The target is the large ribosomal subunit protein eL30 from an unclassified Micrarchaeota archaeon: MAYDIDKEIRIAVDTGKVKFGSRTAEKELLVGSPKLIIMASNLKLENAAEYQRLSGLSEIPVYQYGGTSLQLGSICGKPFPVSMLIVYEEGNSKIIVAASGKAEKSADTSSGRKKKKSK

The starting design is a helical minibinder of 94 residues: QSEKEQVIAFFEEMKKYAPEEIRKEAEKMKEVAKKSPKALEKYLKKQFEKYGISPKEAEAEFEQYGGFKGFLIELYREYKEERRRRERRRRRRQ

Here is the predicted structure of the unmutated complex.
């Protein structure tokens, strides 16, 4: 099953429960229990690595979104950059499954193709 | 005064490229900017706080772009580029 990550993020924002911000995401990685954290592609490298390390310790999944913080903000319908998106409830979205990569090798969908085309 | 007018003109240009779901926000930002650029920055910090972005977090984001004005310029460029991407995808799907 192939998922459109951008669409699933928008559905999660519209029908689920989310928060925004890197400070909130760091706090949640340390002491919280969100279901998923999504981070933009233009974070500083050392910060992204630290969030992935905290993900492993906290068992909170951290998904690397392929677009920039401004693109992620645009998907969420906001006029500001979104570096980190915190998902507490996915609502009607399939974002948790889509971000986990459960759609393995069944199709060369947006994930795999974006990697090859984005440069 | 002149700075204030530049900010208002900037939002007029940004509205041309903003997606429909963001246009209401752009209109509101323009109305606040008529008061002052500082009033707009304060308004945006309050809007960001509703979505879990603290005022200090917002300041850090603005500073990465060289200040609030630099942030607005980059936001404009992203909307313009996003509009171009949507147009190219539409033509390709034909």
């Amino acid at each position: 099953m192939a998922y459109d990550i951008d669409k699933e993020i928008r559905i999660a924002v519209d029908t689920g429960k989310v928060k925004f911000g890197s400070r909130t995401a760091e706090k949640e990685l340390l002491v919280g229990s969100p279901k998923l954290i999504i981070m933009a592609s233009n974070l500083k490298l050392e910060n992204a690595a630290e969030y992935q390390r905290l993900s492993g310790l906290s068992e909170i999944p951290v998904y690397q979104y392929g677009g920039t913080s401004l693109q992620l903000g645009s998907i969420c319908g906001k006029p500001f950059p979104v570096s980190m998106l915190i998902v507490y409830e996915e609502g009607n979205s399939k974002i948790i499954v889509a971000a986990s990569g459960k759609a393995e090798k069944s199709a060369d969908t947006s994930s795999g193709r974006k990697k090859k085309k984005s440069k | 005064q002149s700075e204030k007018e530049q900010v208002i003109a900037f939002f007029e240009e940004m509205k041309k490229y903003a997606p429909e779901e963001i246009r209401k926000e752009a209109e509101k930002m323009k109305e606040v900017a008529k008061k002052s650029p500082k009033a707009l920055e304060k308004y945006l910090k309050k809007q960001f706080e509703k979505y879990g972005i603290s005022p200090k977090e917002a300041e850090a984001e603005f500073e990465q772009y060289g200040g609030f004005k630099g942030f607005l310029i980059e936001l404009y460029r992203e909307y313009k580029e996003e509009r171009r991407r949507r147009e190219r995808r539409r033509r390709r799907r034909q």

The site centres on the target's Gly77–Pro81 loop, whose Pro79, Phe80 and Pro81 offer a nonpolar surface. On one side lie the target's Phe20 and a helix carrying Ser22, Arg23 and Thr24, and on the other a helix carrying Leu70 and Gln71. All structures and binding effects here are computed, not measured. Edited residues always belong to the binder, and each variant is built from and compared with the best design so far.

What happens with methionine in place of Ile22, glutamate in place of Met29 and leucine in place of Glu57? Ile22 and Met29 touch the target's Pro79, while Glu57 hydrogen-bonds to the backbone of target Ser22 and Arg23. Predicted affinity decreases. No reliable binding geometry emerges, but leucine cannot make those hydrogen bonds, and a charge may suit the proline ring poorly.

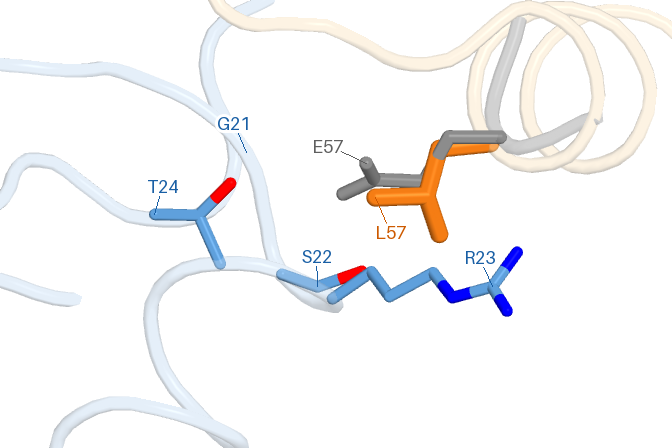
Leucine in place of Glu57, overlaid on the earlier pose near target Gly21–Thr24, with the old side chain gray, the new one orange and target residues blue. The close-ups each come from a single predicted structure, whose polar contacts are dashed; the description keeps to bonds found in a majority of the models.

How does the binder fare with tryptophan in place of Glu61, valine in place of Leu75 and serine in place of Arg85? Glu61 hydrogen-bonds to target Ser83, Leu75 rests on target Leu70, and Arg85 has no lasting contact. The edits are predicted to destabilize the complex. The docking is uncertain, though bulky tryptophan is probably a poor stand-in for a carboxylate.

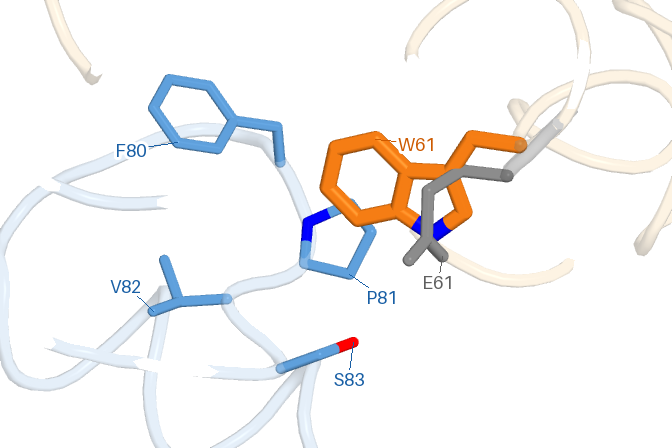
Tryptophan in place of Glu61, overlaid on the earlier pose near target Phe80–Ser83.

What about methionine in place of Phe48 and glutamate in place of Ala60? Phe48 lies against target Phe80, and Ala60 has no regular partner. Predicted affinity increases greatly, making this the best design so far. Met48 keeps the Phe80 contact, Glu60 makes no steady one, and the binder's Tyr65 now meets target Pro81. Flexible methionine may let the helices settle more closely, but neither edit is tested alone.

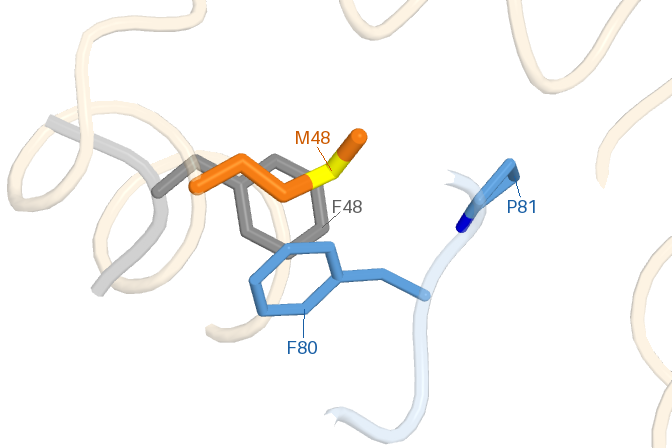
Methionine in place of Phe48, beside target Phe80 and Pro81.

What follows from arginine in place of Tyr51, lysine in place of Phe62 and aspartate in place of Glu74? Tyr51 contacts the target's Phe20, Lys78 and Phe80, Phe62 covers its Pro81, and Glu74 grazes its Leu70. Predicted affinity decreases sharply. The binder cannot be placed with confidence, plausibly because charges replace rings that covered nonpolar surface.

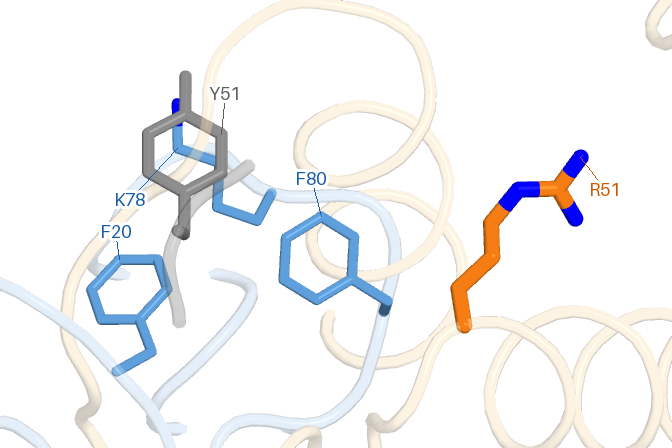
Arginine in place of Tyr51, overlaid on the earlier pose near target Phe20, Lys78 and Phe80.

What comes of asparagine in place of Ser54, aspartate in place of Glu57 and leucine in place of Glu61? Ser54 brushes target Arg23, and the glutamates hydrogen-bond to the target's Ser22–Arg23 backbone and Ser83, respectively. This variant is predicted to destabilize the complex. Asp57 forms a salt bridge with Arg23, but the glutamates' hydrogen bonds disappear, as do those from binder Tyr65 to target Asn42 and Ser69 and the bridge from binder Glu21 to target Arg10. The new charge pair apparently cannot compensate.

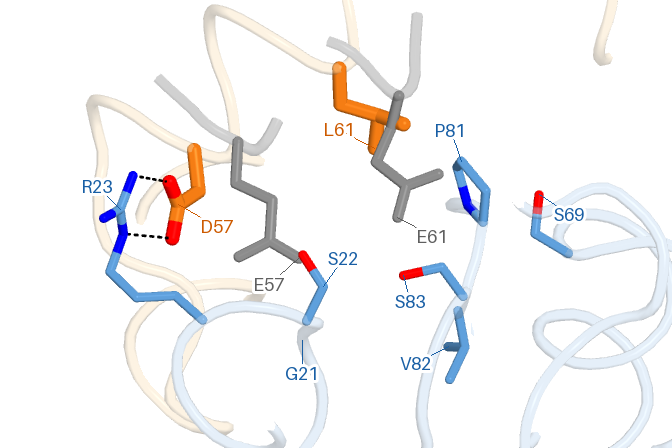
Aspartate in place of Glu57 and leucine in place of Glu61, with target Gly21–Arg23 and Pro81–Ser83.

How does the complex respond to tryptophan in place of Met29, phenylalanine in place of Ile53 and alanine in place of Phe71? On the target, Met29 touches Pro79, Ile53 touches Phe20 and Phe80, and Phe71 spans Leu70, Phe80 and Pro81. Predicted affinity decreases. Trp29 stays on Pro79 and Phe53 extends to target Gly21 and Val82, but Ala71 only skims Leu70. The hollow left by the missing ring may outweigh the added contact.

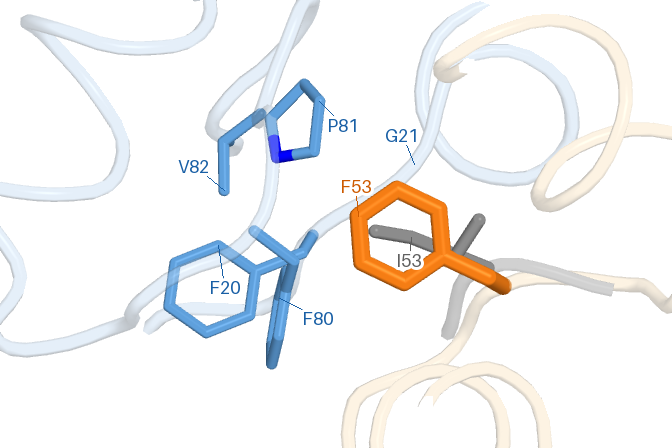
Phenylalanine in place of Ile53, with target Phe20, Gly21 and Phe80–Val82.

What is the effect of aspartate in place of Glu21, leucine in place of Ile22 and phenylalanine in place of Pro55? Glu21 forms a salt bridge with target Arg10, Ile22 touches target Gly77, and Pro55 has no steady contact. Together they are predicted to stabilize the complex, and all are carried forward. Asp21 keeps the bridge, Leu22 also reaches target Lys78, and Phe55 finds no partner. Leucine, which branches farther from the backbone, may fit the loop better.

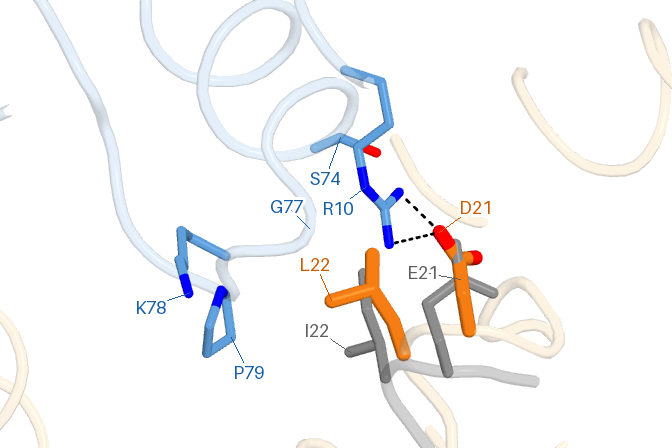
Leucine in place of Ile22 and aspartate in place of Glu21, with target Arg10 and Gly77–Pro79.

What happens with methionine in place of Glu25, leucine in place of Met48 and asparagine in place of Glu57? The old residues meet the target at Pro79, Phe80 and Gly21–Arg23, in that order. A large decrease in predicted affinity follows. With no trustworthy pose the cause is unclear, though short, neutral asparagine may fail to reproduce glutamate's hydrogen bonds.

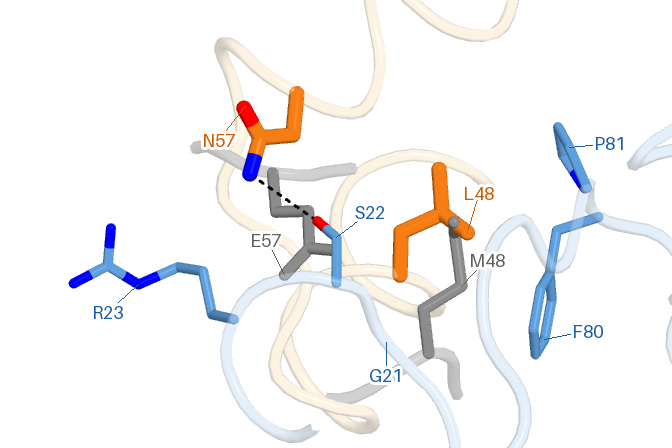
Asparagine in place of Glu57 and leucine in place of Met48, overlaid on the earlier pose near target Gly21–Arg23, Phe80 and Pro81.

And with threonine in place of Met48, lysine in place of Glu74 and histidine in place of Glu78? Met48 touches the target's Phe80, Glu74 grazes its Leu70, and Glu78 lies against its Gln71. The set is predicted to destabilize the complex strongly. Thr48 and Lys74 keep the same partners, while His78 shifts to Leu70 and hydrogen-bonds to target Ser74. These contacts do not explain so large a loss.

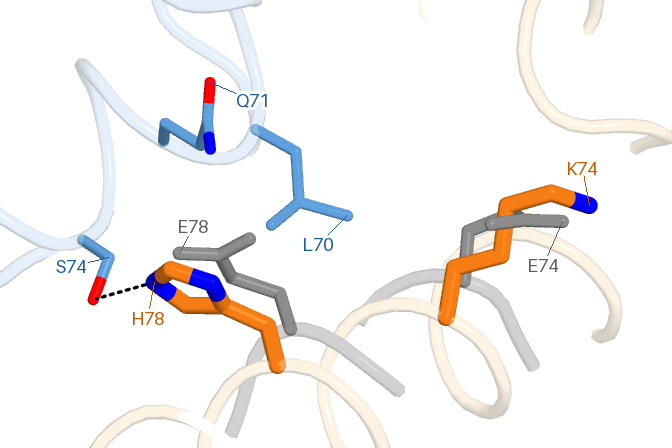
Histidine in place of Glu78 and lysine in place of Glu74, with target Leu70, Gln71 and Ser74.

What about proline in place of Leu22, alanine in place of Glu61 and glutamine in place of Glu74? Leu22 covers target Gly77 and Lys78, Glu61 bonds to target Ser83, and Glu74 is just within reach of target Leu70. Predicted affinity decreases steeply. Pro22 loses Lys78, Ala61 loses the Ser83 bond, and binder Glu57 lets go of the target's Arg23 backbone. Proline may also distort its helix, having no backbone NH to donate.

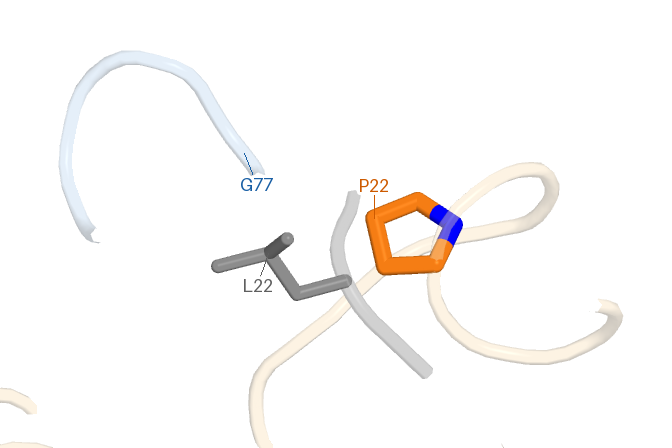
Proline in place of Leu22 near target Gly77, with the old binder overlaid on the new pose.

How does the design fare with alanine in place of Leu22, aspartate in place of Glu61 and arginine in place of Phe62? Leu22 sits on the target's Gly77 and Lys78, the other two share its Pro81, and Glu61 bonds to its Ser83. Considerable destabilization of the complex is predicted. The binder's position is unresolved, but shorter side chains and a charge beside Pro81 could all contribute.

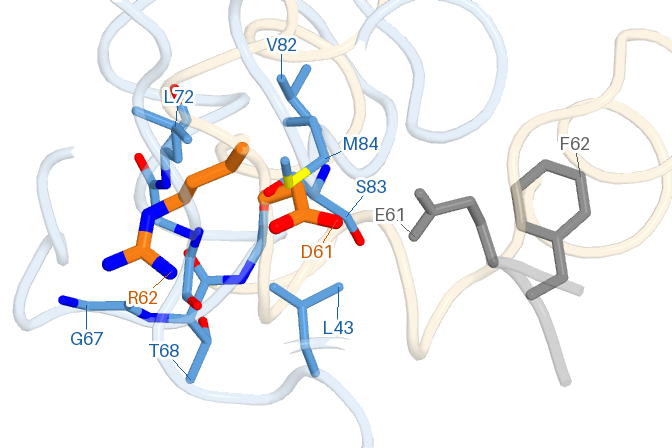
Aspartate in place of Glu61 and arginine in place of Phe62, overlaid on the earlier pose near target Gly67–Ser69 and Val82–Met84.

What results from asparagine in place of Gln47, threonine in place of Glu57 and leucine in place of Phe71? Gln47 skims target Phe80, Glu57 holds the target's Ser22–Arg23 backbone, and Phe71 contacts target Leu70, Phe80 and Pro81. Predicted affinity decreases greatly. Asn47 and binder Leu44 settle onto Phe80, but Leu71 no longer reaches it, binder Phe62 leaves Pro81, and Thr57 merely brushes Ser22. Both the polar anchor and the nonpolar cluster seem to suffer.

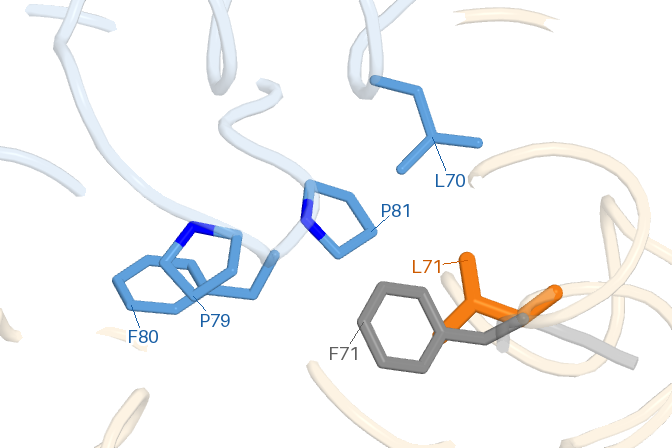
Leucine in place of Phe71, with target Leu70 and Pro79–Pro81.

What follows from aspartate in place of Gly52, leucine in place of Glu61 and valine in place of Leu75? Gly52's backbone hydrogen-bonds to target Thr24, Glu61 bonds to target Ser83, and Leu75 now touches target Pro79. The edits are predicted to destabilize the complex substantially. Both bonds vanish, Val75 moves to target Leu70, and the binder's Tyr51 and Glu57 lose their bonds to the target backbone at Phe20 and Arg23. The binder's loop may depend on glycine's conformational freedom.

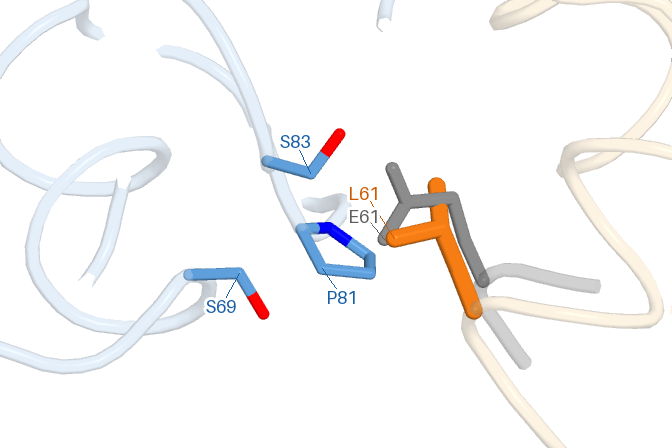
Leucine in place of Glu61, with target Ser69, Pro81 and Ser83.

What happens with glutamate in place of Asp21, isoleucine in place of Leu22 and methionine in place of Leu75? The old residues meet target Arg10, Gly77–Lys78 and Pro79, respectively, and the first two edits restore starting residues. Predicted affinity decreases. Glu21 keeps the salt bridge and Met75 adds target Leu70, but Ile22 loses Lys78. This again suggests that leucine fits better, without isolating its effect.

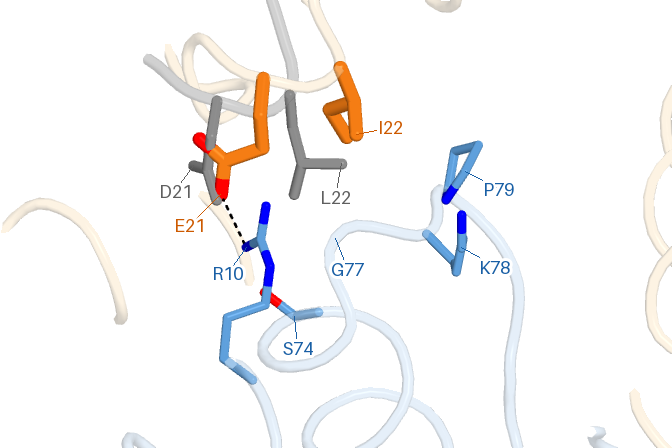
Isoleucine in place of Leu22 and glutamate in place of Asp21, with target Arg10 and Gly77–Pro79.

What about leucine in place of Gln47, lysine in place of Glu57 and phenylalanine in place of Tyr65? Gln47 grazes target Phe80, Glu57 bonds to the target's Ser22–Arg23 backbone, and Tyr65 hydrogen-bonds to target Asn42, Ser69 and the Leu70 backbone. A major decrease in affinity is predicted. No dependable pose is found, but phenylalanine lacks tyrosine's hydroxyl, and lysine may be repelled by Arg23.

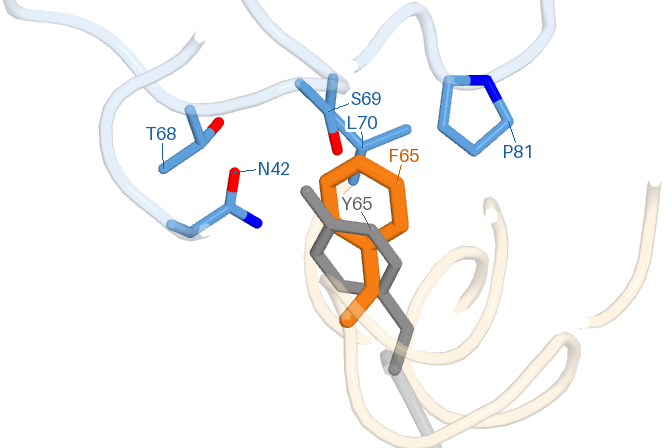
Phenylalanine in place of Tyr65, overlaid on the earlier pose near target Asn42, Thr68–Leu70 and Pro81.

How does the complex respond to histidine in place of Met48, aspartate in place of Glu57 and tryptophan in place of Gln64? Met48 rests on target Phe80, while Glu57 and Gln64 bond to the target backbone at Ser22–Arg23 and Asn42, respectively. The variant is predicted to destabilize the complex severely. Its binding mode is uncertain, though aspartate may again fall short of the backbone despite keeping the charge.

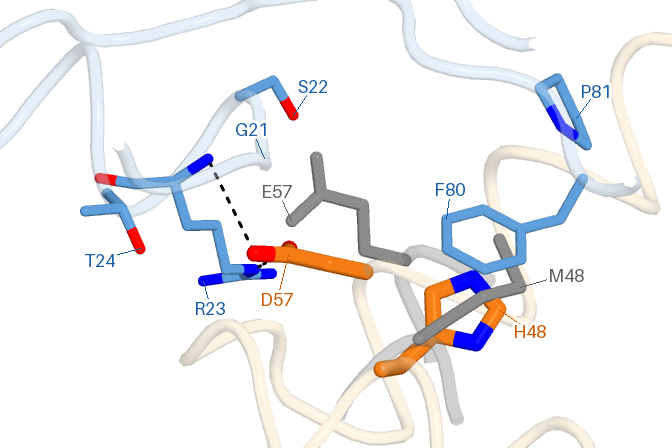
Aspartate in place of Glu57 and histidine in place of Met48, overlaid on the earlier pose near target Gly21–Thr24, Phe80 and Pro81.

What comes of glutamate in place of Leu22, leucine in place of Tyr51 and valine in place of Gly52? Leu22 touches target Gly77 and Lys78, Tyr51 hydrogen-bonds to Lys78 and pairs backbones with target Phe20, and Gly52 bonds to target Thr24. Predicted affinity decreases by a wide margin. Glu22 loses steady contact, Val52 only brushes Thr24, and Leu51 still touches Phe20 and Lys78 but bonds to neither. Losing the backbone bonds is a plausible cause.

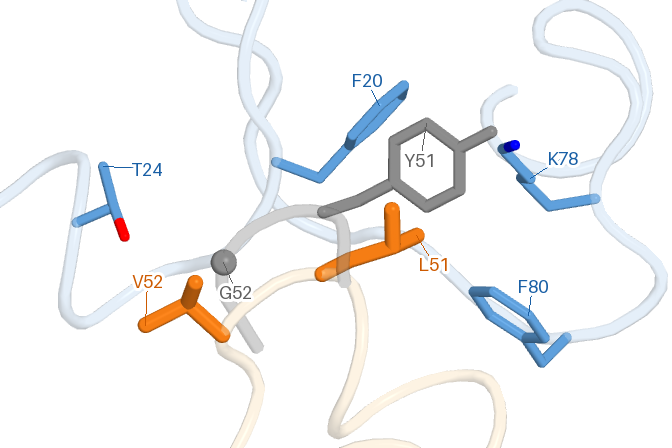
Leucine in place of Tyr51 and valine in place of Gly52, with target Phe20, Thr24, Lys78 and Phe80.

What is the effect of isoleucine in place of Ala26, tryptophan in place of Tyr51 and glutamate in place of Lys56? Of these, only Tyr51 steadily contacts the target, at Phe20 and Lys78. Predicted affinity increases, and the variant becomes the best design so far. Trp51 gives up the Lys78 hydrogen bond but keeps the backbone pairing and reaches target Val18. Ile26 grazes target Pro79, and Glu56 approaches target Arg23. Both the broader ring and the opposite charge near Arg23 may help.

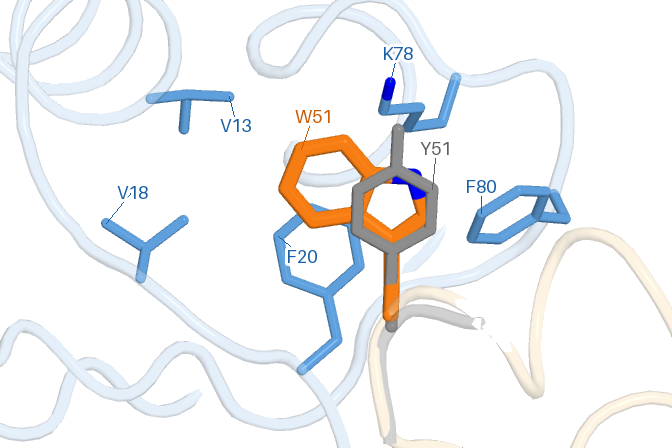
Tryptophan in place of Tyr51, with target Val13, Val18, Phe20, Lys78 and Phe80.

What happens with tryptophan in place of Asp21, proline in place of Leu22 and tryptophan in place of Met48? Asp21 pairs with the target's Arg10, Leu22 covers its Gly77–Pro79, and Met48 touches its Phe80. These edits are predicted to destabilize the complex greatly. Trp21 trades the salt bridge for contact with target Ser74, Gly77 and Lys78, Pro22 loses contact, and Trp48 stays on Phe80. Binder Trp51 loses Val18 and its backbone pairing, suggesting that the edits disturb their neighbours.

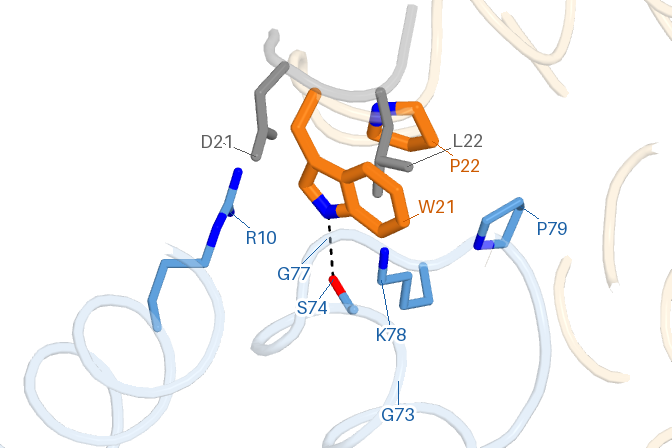
Tryptophan in place of Asp21 and proline in place of Leu22, with target Arg10, Ser74 and Gly77–Pro79.

The overall best design carries Asp21, Leu22, Ile26, Met48, Trp51, Phe55, Glu56 and Glu60, with a confidently modelled interface and far higher predicted affinity than the start: QSEKEQVIAFFEEMKKYAPEDLRKEIEKMKEVAKKSPKALEKYLKKQMEKWGISFEEAEEEFEQYGGFKGFLIELYREYKEERRRRERRRRRRQ

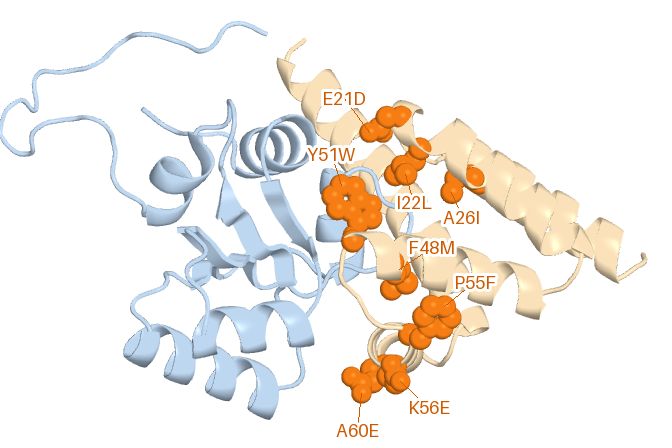
The final complex, with the target pale blue, the binder pale orange and side chains that differ from the start as orange spheres.

Because the edits come in groups, preferences at single positions remain inferences. The predictions favor a binder that wraps the target's Gly77–Pro81 loop in largely nonpolar side chains: Leu22, Met29 and Leu75 around target Pro79, Met48 and Ile53 on target Phe80, and the rings of Phe62, Tyr65 and Phe71 on target Pro81. A broad aromatic at binder position 51 covers the target's Val18, Phe20 and Lys78.

Around this core, they favor polar groups with the right reach. The binder's Glu57 holds the target's Ser22–Arg23 backbone, its Glu61 bonds to target Ser83, and its Tyr65 bonds to target Asn42 and Ser69. Binder Gly52 keeps a backbone bond to target Thr24, while Asp21 and Glu60 form salt bridges with target Arg10 and Arg23 in the final model. The predictions disfavor variants that replace Glu57 or Glu61, even with aspartate, add a side chain at Gly52, put proline at position 22, shrink Phe71, or bring charges into the nonpolar core.